Nanobody variants against a Pseudoalteromonas carbohydrate binding domain-containing protein

A loop leucine stood out at the target site, a greasy side chain beside strands rich in glutamate and tyrosine. The target was a carbohydrate binding domain-containing protein from Pseudoalteromonas, possibly just one domain of it, and the binder was a nanobody. All structures and binding effects here were computed, not measured.

Target sequence: MKQPKLTAGKTYNVSAWVKLSDDNTAVSPGIKLTLQIEHASTEYLELTTVINVVAGDWVKLSGTYTHSITTEESAALLYVESNELTADFHADDVSVILVEQ

Starting nanobody: QVQLQESGGGLVQAGGSLRLTCALSERTDSIRVLGWFRQPPGKEREFVASLLVSWGSTHYTDSVKGRFTISRDNAENTLYLQMNSLKTEDTAVYYCAAGRRPPGLRPEEYDYWGQGTQVTVSS

In silico complex, binder last:
């Protein structure tokens, strides 16, 4: 999920709801919410991790991120990743909300 | 960009072993999945194994489970495929690949590819 550009010095609440799809074959997979930041280099921030995800349940992944990168050419992408290649997910209610300062 | 170079291929009798090596040209900080694919004669490139950088987990196609092992040496910037109990159906050109995001089951999910190394398993 590609996000709009983030503002330097600002903190964001980041969340997504995730559920194993009906076609999923992975047993008790782990999932992470990861933020990929493209600037002079690529950085990966693993915001939250949930293990032993069960079928039928929505799981909320949430975390905070403070954008300290000052370069004008940065881009952000939010994605869910699993330890199981066969894990298949639905994602919903993806949210990146500025924390008011 | 990242360049990948395979080595270690060759001719081996069925039941034998080979270890493939893939050298990456630079640090893999932007690499989140590493993989091996193979292309048997007259067939499409197929998935063999992958290693997920974030989780450290490994995955294998069913036909190689228990026989092949993917591993890496981050200090030497090197990916390996240990191939044991080789069968004639393992004959193929083997490719290493690296991607900037998981998953890594399909070839189009990888950003960087090696040139390939031939593995031939004789009966």
């Amino acid at each position: 999920m590609k996000q709009p550009k983030l503002t330097a010095g600002k903190t964001y609440n980041v969340s997504a709801w995730v559920k194993l799809s009906d076609d999923n074959t992975a047993v008790s997979p782990g999932i992470k919410l990861t933020l990929q930041i493209e600037h002079a280099s690529t950085e990966y921030l693993e915001l939250t991790t949930v293990i032993n995800v069960v079928a039928g349940d929505w799981v909320k992944l949430s975390g905070t991120y403070t954008h300290s990168i000052t370069t004008e050419e940065s881009a952000a992408l939010l994605y869910v990743e699993s330890n199981e290649l066969t894990a298949d997910f639905h994602a919903d209610d993806v949210s990146v909300i500025l924390v008011e300062q | 960009q990242v360049q990948l170079q395979e080595s270690g291929g060759g001719l081996v009798q069925a039941g034998g072993s080979l270890r493939l090596t893939c050298a990456l040209s630079e640090r893999t900080d932007s690499i989140r999945v590493l993989g091996w694919f193979r292309q048997p004669p007259g067939k499409e490139r197929e998935f063999v194994a992958s290693l997920l950088v974030s989780w450290g987990s490994t995955h294998y196609t069913d036909s190689v489970k228990g026989r092949f092992t993917i591993s890496r040496d981050n200090a030497e910037n090197t990916l390996y495929l240990q191939m044991n109990s080789l069968k004639t159906e393992d004959t193929a050109v083997y490719y290493c690949a690296a991607g900037r995001r998981p998953p890594g089951l399909r070839p189009e999910e990888y950003d960087y590819w090696g040139q390939g190394t031939q593995v031939t398993v004789s009966s």

Numbering ran sequentially along each chain, not by an antibody scheme. Initially, the binder's CDR2 met that leucine, Leu85, and the region around target Lys32, while CDR1 and CDR3 lay against the strands. Each variant was compared with the parent, the best design up to that point. All mutations were in the binder.

1. With Leu52 to Lys in CDR2, the binder was predicted to underperform the parent by far. Leucine had packed against target Asn83 and Leu85, and the variant found no reliable pose. A charge was probably ill suited to this nonpolar contact.

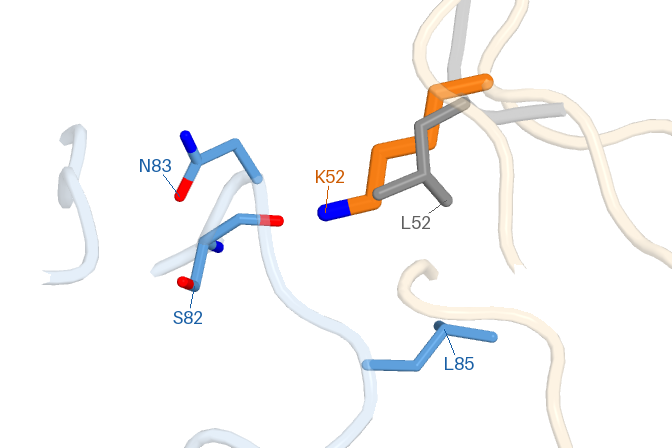
Leu52 to Lys overlaid on the parent's pose near target Asn83 and Leu85, with the old side chain gray, the new one orange and target residues blue. In every panel, a dashed line is a polar contact in that particular model; the text goes by what most predictions agree on, which may be fewer bonds.

2. For the binder carrying Trp55 to Leu in CDR2, predicted association was strongly disfavored. The indole had spread across target Gly30, Ile31, Lys32, Thr49, Ser82 and Asn83. No dependable complex emerged, perhaps because leucine could not cover so broad a surface.

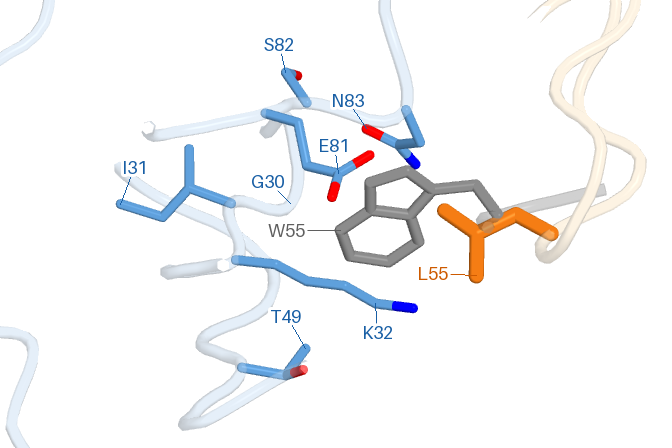
Trp55 to Leu overlaid on the parent's pose near target Gly30, Lys32 and Asn83.

3. Against the target, the Ser50 to Thr form was predicted to perform on a par with the parent. This CDR2 residue went from grazing target Leu85 to packing against it. However, framework Phe47 lost contact with that leucine, and binder Arg32 lost its salt bridge to target Glu81, possibly cancelling any gain.

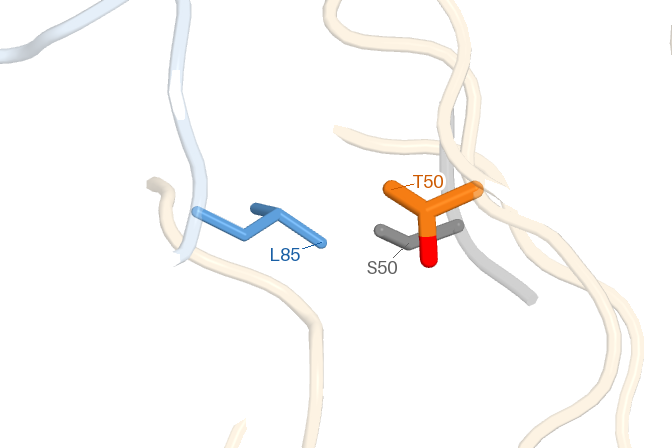
Ser50 to Thr beside target Leu85.

4. When Trp55 to His (CDR2) and Pro102 to Asn (CDR3) were introduced, predicted binding weakened sharply. The pose became uncertain. Histidine offered a smaller ring, and asparagine replaced a rigid proline that had rested on target Tyr79 and Glu81. Either could have been responsible.

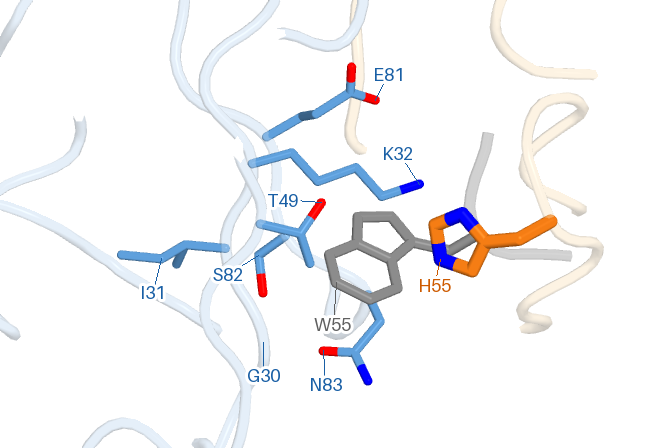
Trp55 to His overlaid on the parent's pose near target Gly30, Lys32 and Asn83.

5. With Ser30 to Gly (CDR1) and Ser54 to Ala (CDR2), the binder was predicted to fall far behind the parent. Ser30 had hydrogen-bonded through its backbone to target Tyr44, and Ser54 had bonded to target Lys32 and Glu46. No reliable pose remained, and the two effects could not be separated.

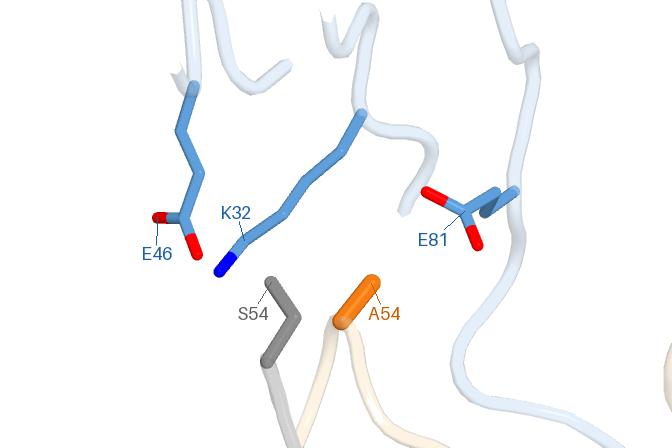
Ser54 to Ala near target Lys32, Glu46 and Glu81.

6. For the binder carrying Arg100 to Tyr in CDR3, computed association was heavily disfavored. Arginine had formed a salt bridge with target Glu38 and a backbone hydrogen bond with target Tyr44. The variant could not be placed with confidence, and its neutral, rigid ring plausibly suited this acidic spot poorly.

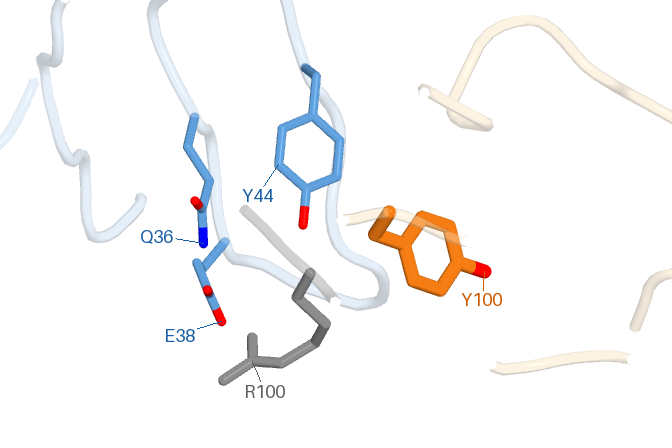
Arg100 to Tyr near target Gln36, Glu38 and Tyr44.

7. The His59 to Leu form, altered in CDR2, was predicted to perform far worse than the parent. Histidine had both packed against target Leu85 and hydrogen-bonded to the backbone of target Asn83. Leucine could supply neither that bond nor a flat ring, which may explain why no convincing pose appeared.

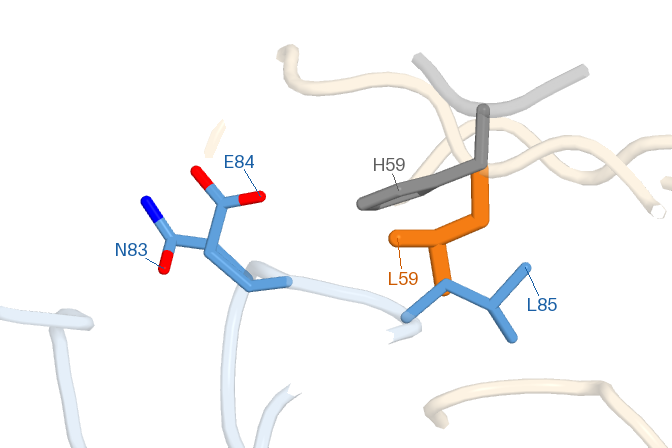
His59 to Leu near target Asn83 and Leu85.

8. When Val33 to Ala was introduced in CDR1, predicted binding stayed about the same. Neither residue touched the target consistently, so trimming the side chain apparently cost little.

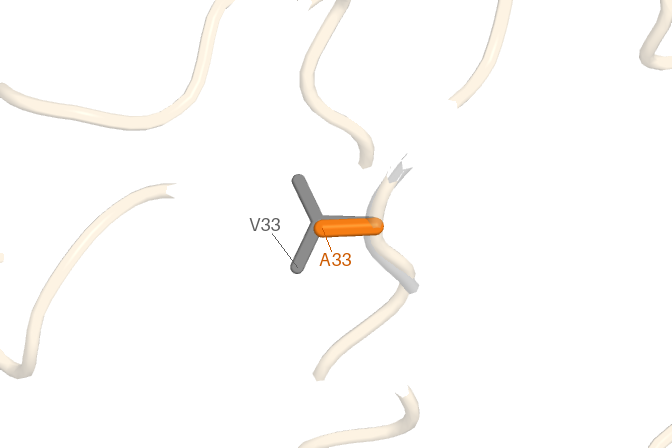
Val33 to Ala, with no target residue close enough to draw.

9. With Ser50 to Ala in CDR2, the binder was predicted to outperform the parent, and the mutation was kept. Alanine, like serine, only brushed target Leu85. Binder Trp55 gained a hydrogen bond to the backbone of target Ser82, while binder Arg32 lost its bridge to target Glu81. Removing a hydroxyl near a leucine without adding bulk may have helped.

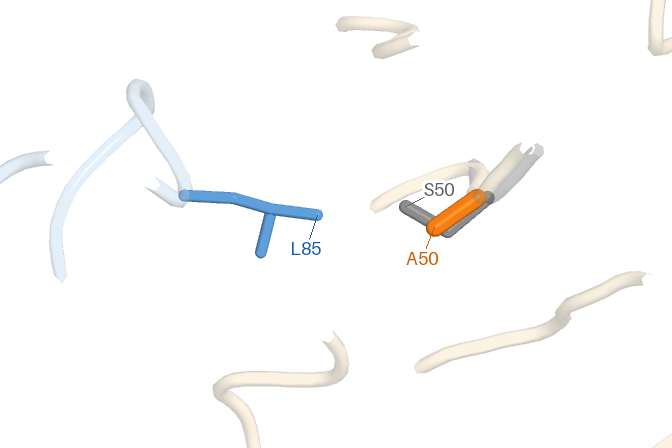
Ser50 to Ala beside target Leu85.

10. For the binder carrying Ser54 to Gly in CDR2, predicted association was favored over the parent, and this became the new parent. Serine's hydrogen bonds to target Lys32 and Glu46 gave way to a backbone bond to Lys32. Binder Asp29 gained a bond to the backbone of target Thr42 and the Arg32 bridge returned, though Trp55 lost its new bond. Glycine perhaps let the loop settle in a way that serine or alanine could not.

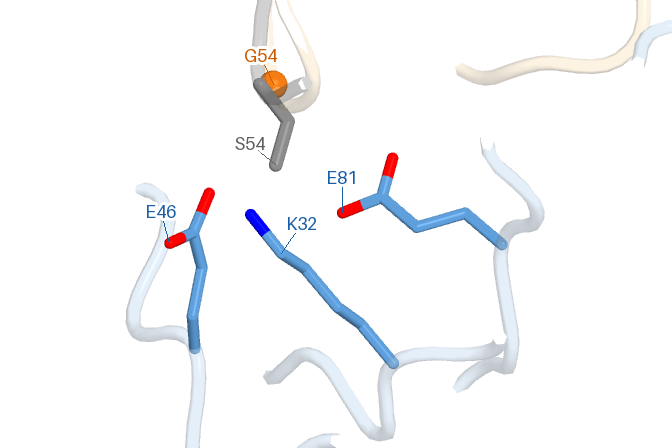
Ser54 to Gly near target Lys32, Glu46 and Glu81.

11. The Arg100 to Val form, altered in CDR3, was predicted to perform worse than the parent. The backbone bond to target Tyr44 survived, but the salt bridge to target Glu38 went, as did binder Asp29's bond to Thr42. Together with the tyrosine variant, this suggested a preference for positive charge here.

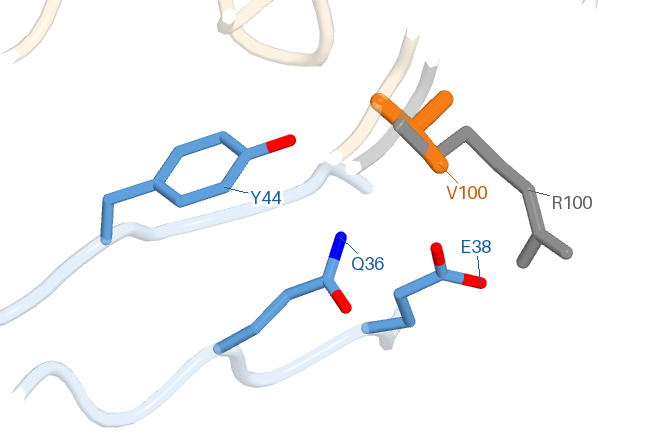
Arg100 to Val near target Gln36, Glu38 and Tyr44.

12. When Asp29 to Ile (CDR1) and Leu105 to Ile (CDR3) were introduced, predicted binding weakened greatly. Ile29 could not replace aspartate's hydrogen bond to target Thr42 and made no lasting contact. Ile105 packed against target Leu85, which leucine had only skimmed. Neither mutation was tested alone.

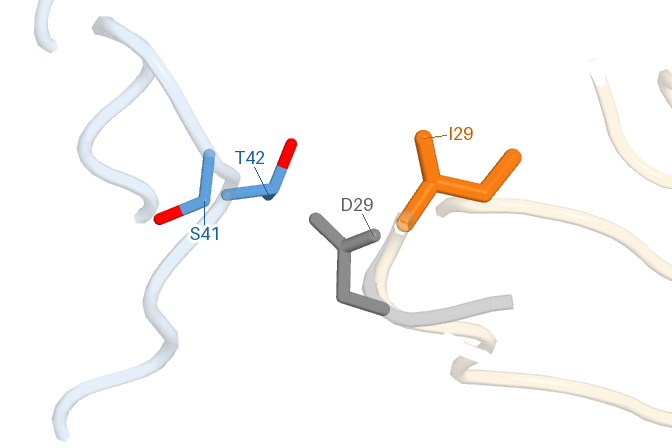
Asp29 to Ile near target Ser41 and Thr42.

13. With Gly104 to Asp in CDR3, the binder was predicted to trail the parent badly. Both residues merely grazed target Leu85, but binder Arg101 lost its hydrogen bond to target Gln36, and the Asp29 bond went too. Aspartate may have strained the loop or been repelled by the acidic surface.

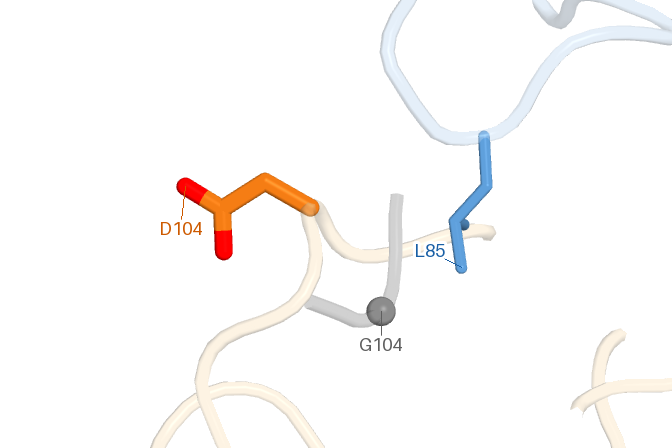
Gly104 to Asp beside target Leu85.

14. For the binder carrying Leu52 to Ile in CDR2, predicted association was strongly disfavored. Isoleucine still packed against target Asn83 and Leu85, and only the Asp29 bond disappeared. The contacts did not explain so large a drop, though branching nearer the backbone may have fitted poorly.

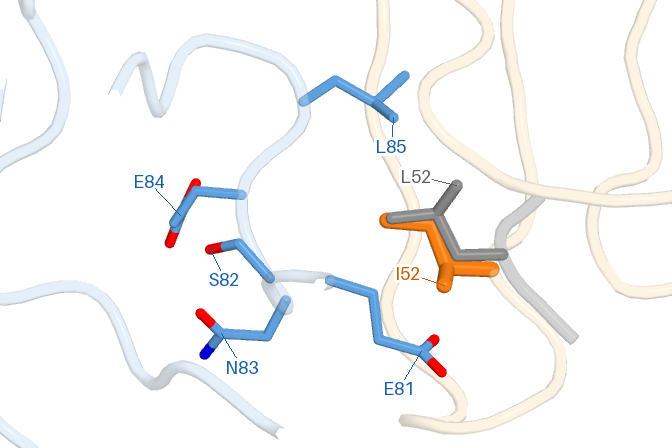
Leu52 to Ile near target Asn83 and Leu85.

15. The Pro103 to Phe form, altered in CDR3, was predicted to perform much worse than the parent. Proline had lightly touched target Leu85, whereas phenylalanine packed against target Tyr79 and Glu81. Binder Trp55 and Arg100 gained hydrogen bonds, but CDR1 lost its contacts with target Thr42 and its bridge to Glu81. The new packing seemed to cost loop shape and CDR1 placement.

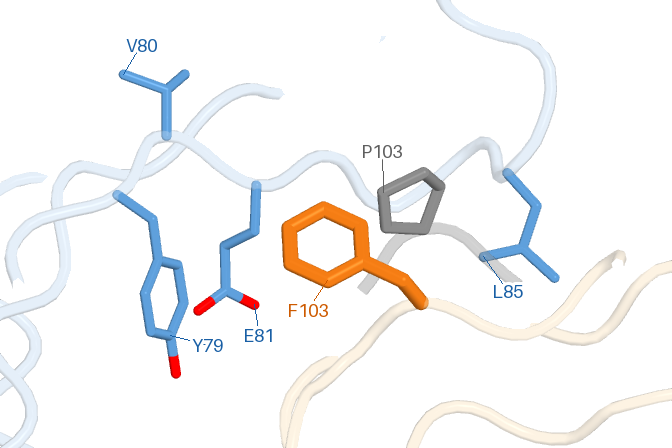
Pro103 to Phe near target Tyr79, Glu81 and Leu85.

16. When Ser57 to Gly was introduced in CDR2, predicted binding weakened markedly. Serine had hydrogen-bonded to the backbone of target Asn83, which glycine hardly reached, and the Asp29 bond was also lost. The hydroxyl probably anchored this stretch of loop.

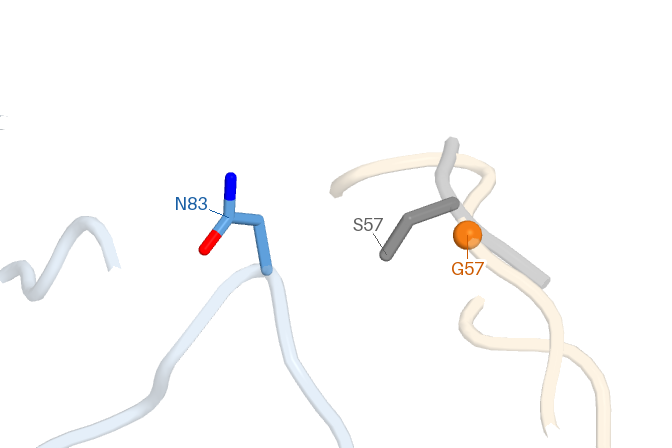
Ser57 to Gly beside target Asn83.

17. With Asp29 to Tyr (CDR1) and Leu52 to Phe (CDR2), the binder was predicted to underperform the parent by a wide margin. No trustworthy pose was found. Large rings replaced both the aspartate bonded to target Thr42 and the leucine against target Asn83 and Leu85, and either might have crowded the interface.

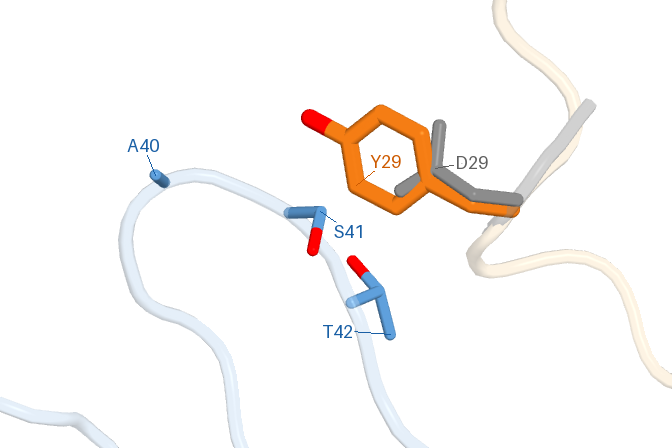
Asp29 to Tyr overlaid on the parent's pose near target Ser41 and Thr42.

18. For the binder carrying Ile31 to Ala in CDR1, predicted association was disfavored relative to the parent. Both residues made only glancing contact with target Tyr44. Binder Arg100 gained a backbone bond to target Gln36, while the Asp29 bond was lost. Isoleucine may have supported CDR1 from within.

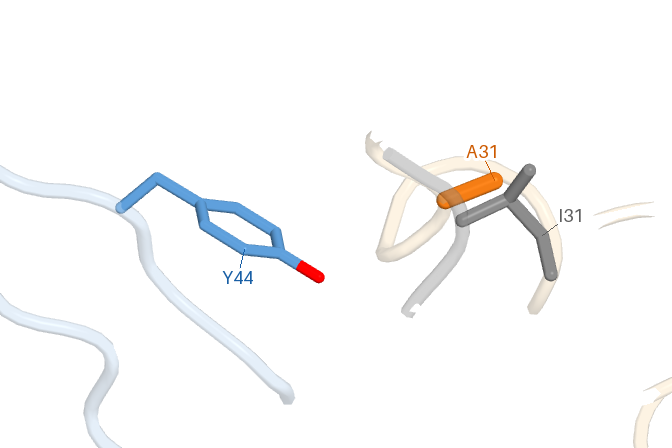
Ile31 to Ala beside target Tyr44.

19. The form with Ser30 to Gln and Val33 to Ile, both in CDR1, was predicted to perform better than the parent, and both were kept. Gln30 retained serine's packing against target Thr42 and its backbone bond to target Tyr44. Ile33 reached target Leu85, which valine had not. That nonpolar contact was a plausible benefit, but neither mutation could be credited alone.

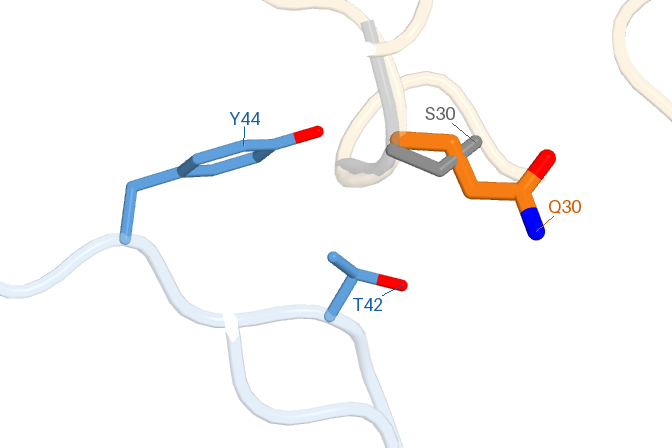
Ser30 to Gln near target Thr42 and Tyr44.

The best design overall combined Ser30 to Gln, Val33 to Ile, Ser50 to Ala and Ser54 to Gly. It was predicted to bind far better than the starting nanobody, with a confidently modelled interface.

Final nanobody: QVQLQESGGGLVQAGGSLRLTCALSERTDQIRILGWFRQPPGKEREFVAALLVGWGSTHYTDSVKGRFTISRDNAENTLYLQMNSLKTEDTAVYYCAAGRRPPGLRPEEYDYWGQGTQVTVSS

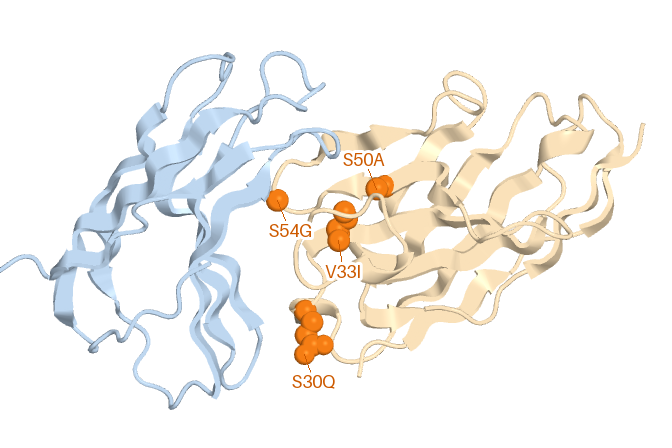
The final complex, with the target pale blue, the binder pale orange and side chains that differ from the start as orange spheres.

The predictions favored surrounding target Leu85 with binder Ile33, Phe47, Leu52, His59 and Leu105, with a small alanine at 50. In CDR2 they favored the broad ring of Trp55, glycine at 54 and the Ser57 hydroxyl against the backbone of target Asn83.

Along the strands, the best model paired binder Arg32 with target Glu46 and Glu81, Arg101 with target Gln36, Leu77 and Tyr79, and Pro102 with Glu81. Binder Asp29 and Gln30 held target Thr42 and Tyr44. Arginine was preferred at 100, although the final model retained only its backbone bond to Tyr44.

The predictions argued against lysine or even isoleucine at 52, a smaller side chain at 55, and leucine at 59. They also disfavored replacing Ile31, Pro103 or Gly104, which touched the target little but probably shaped their loops.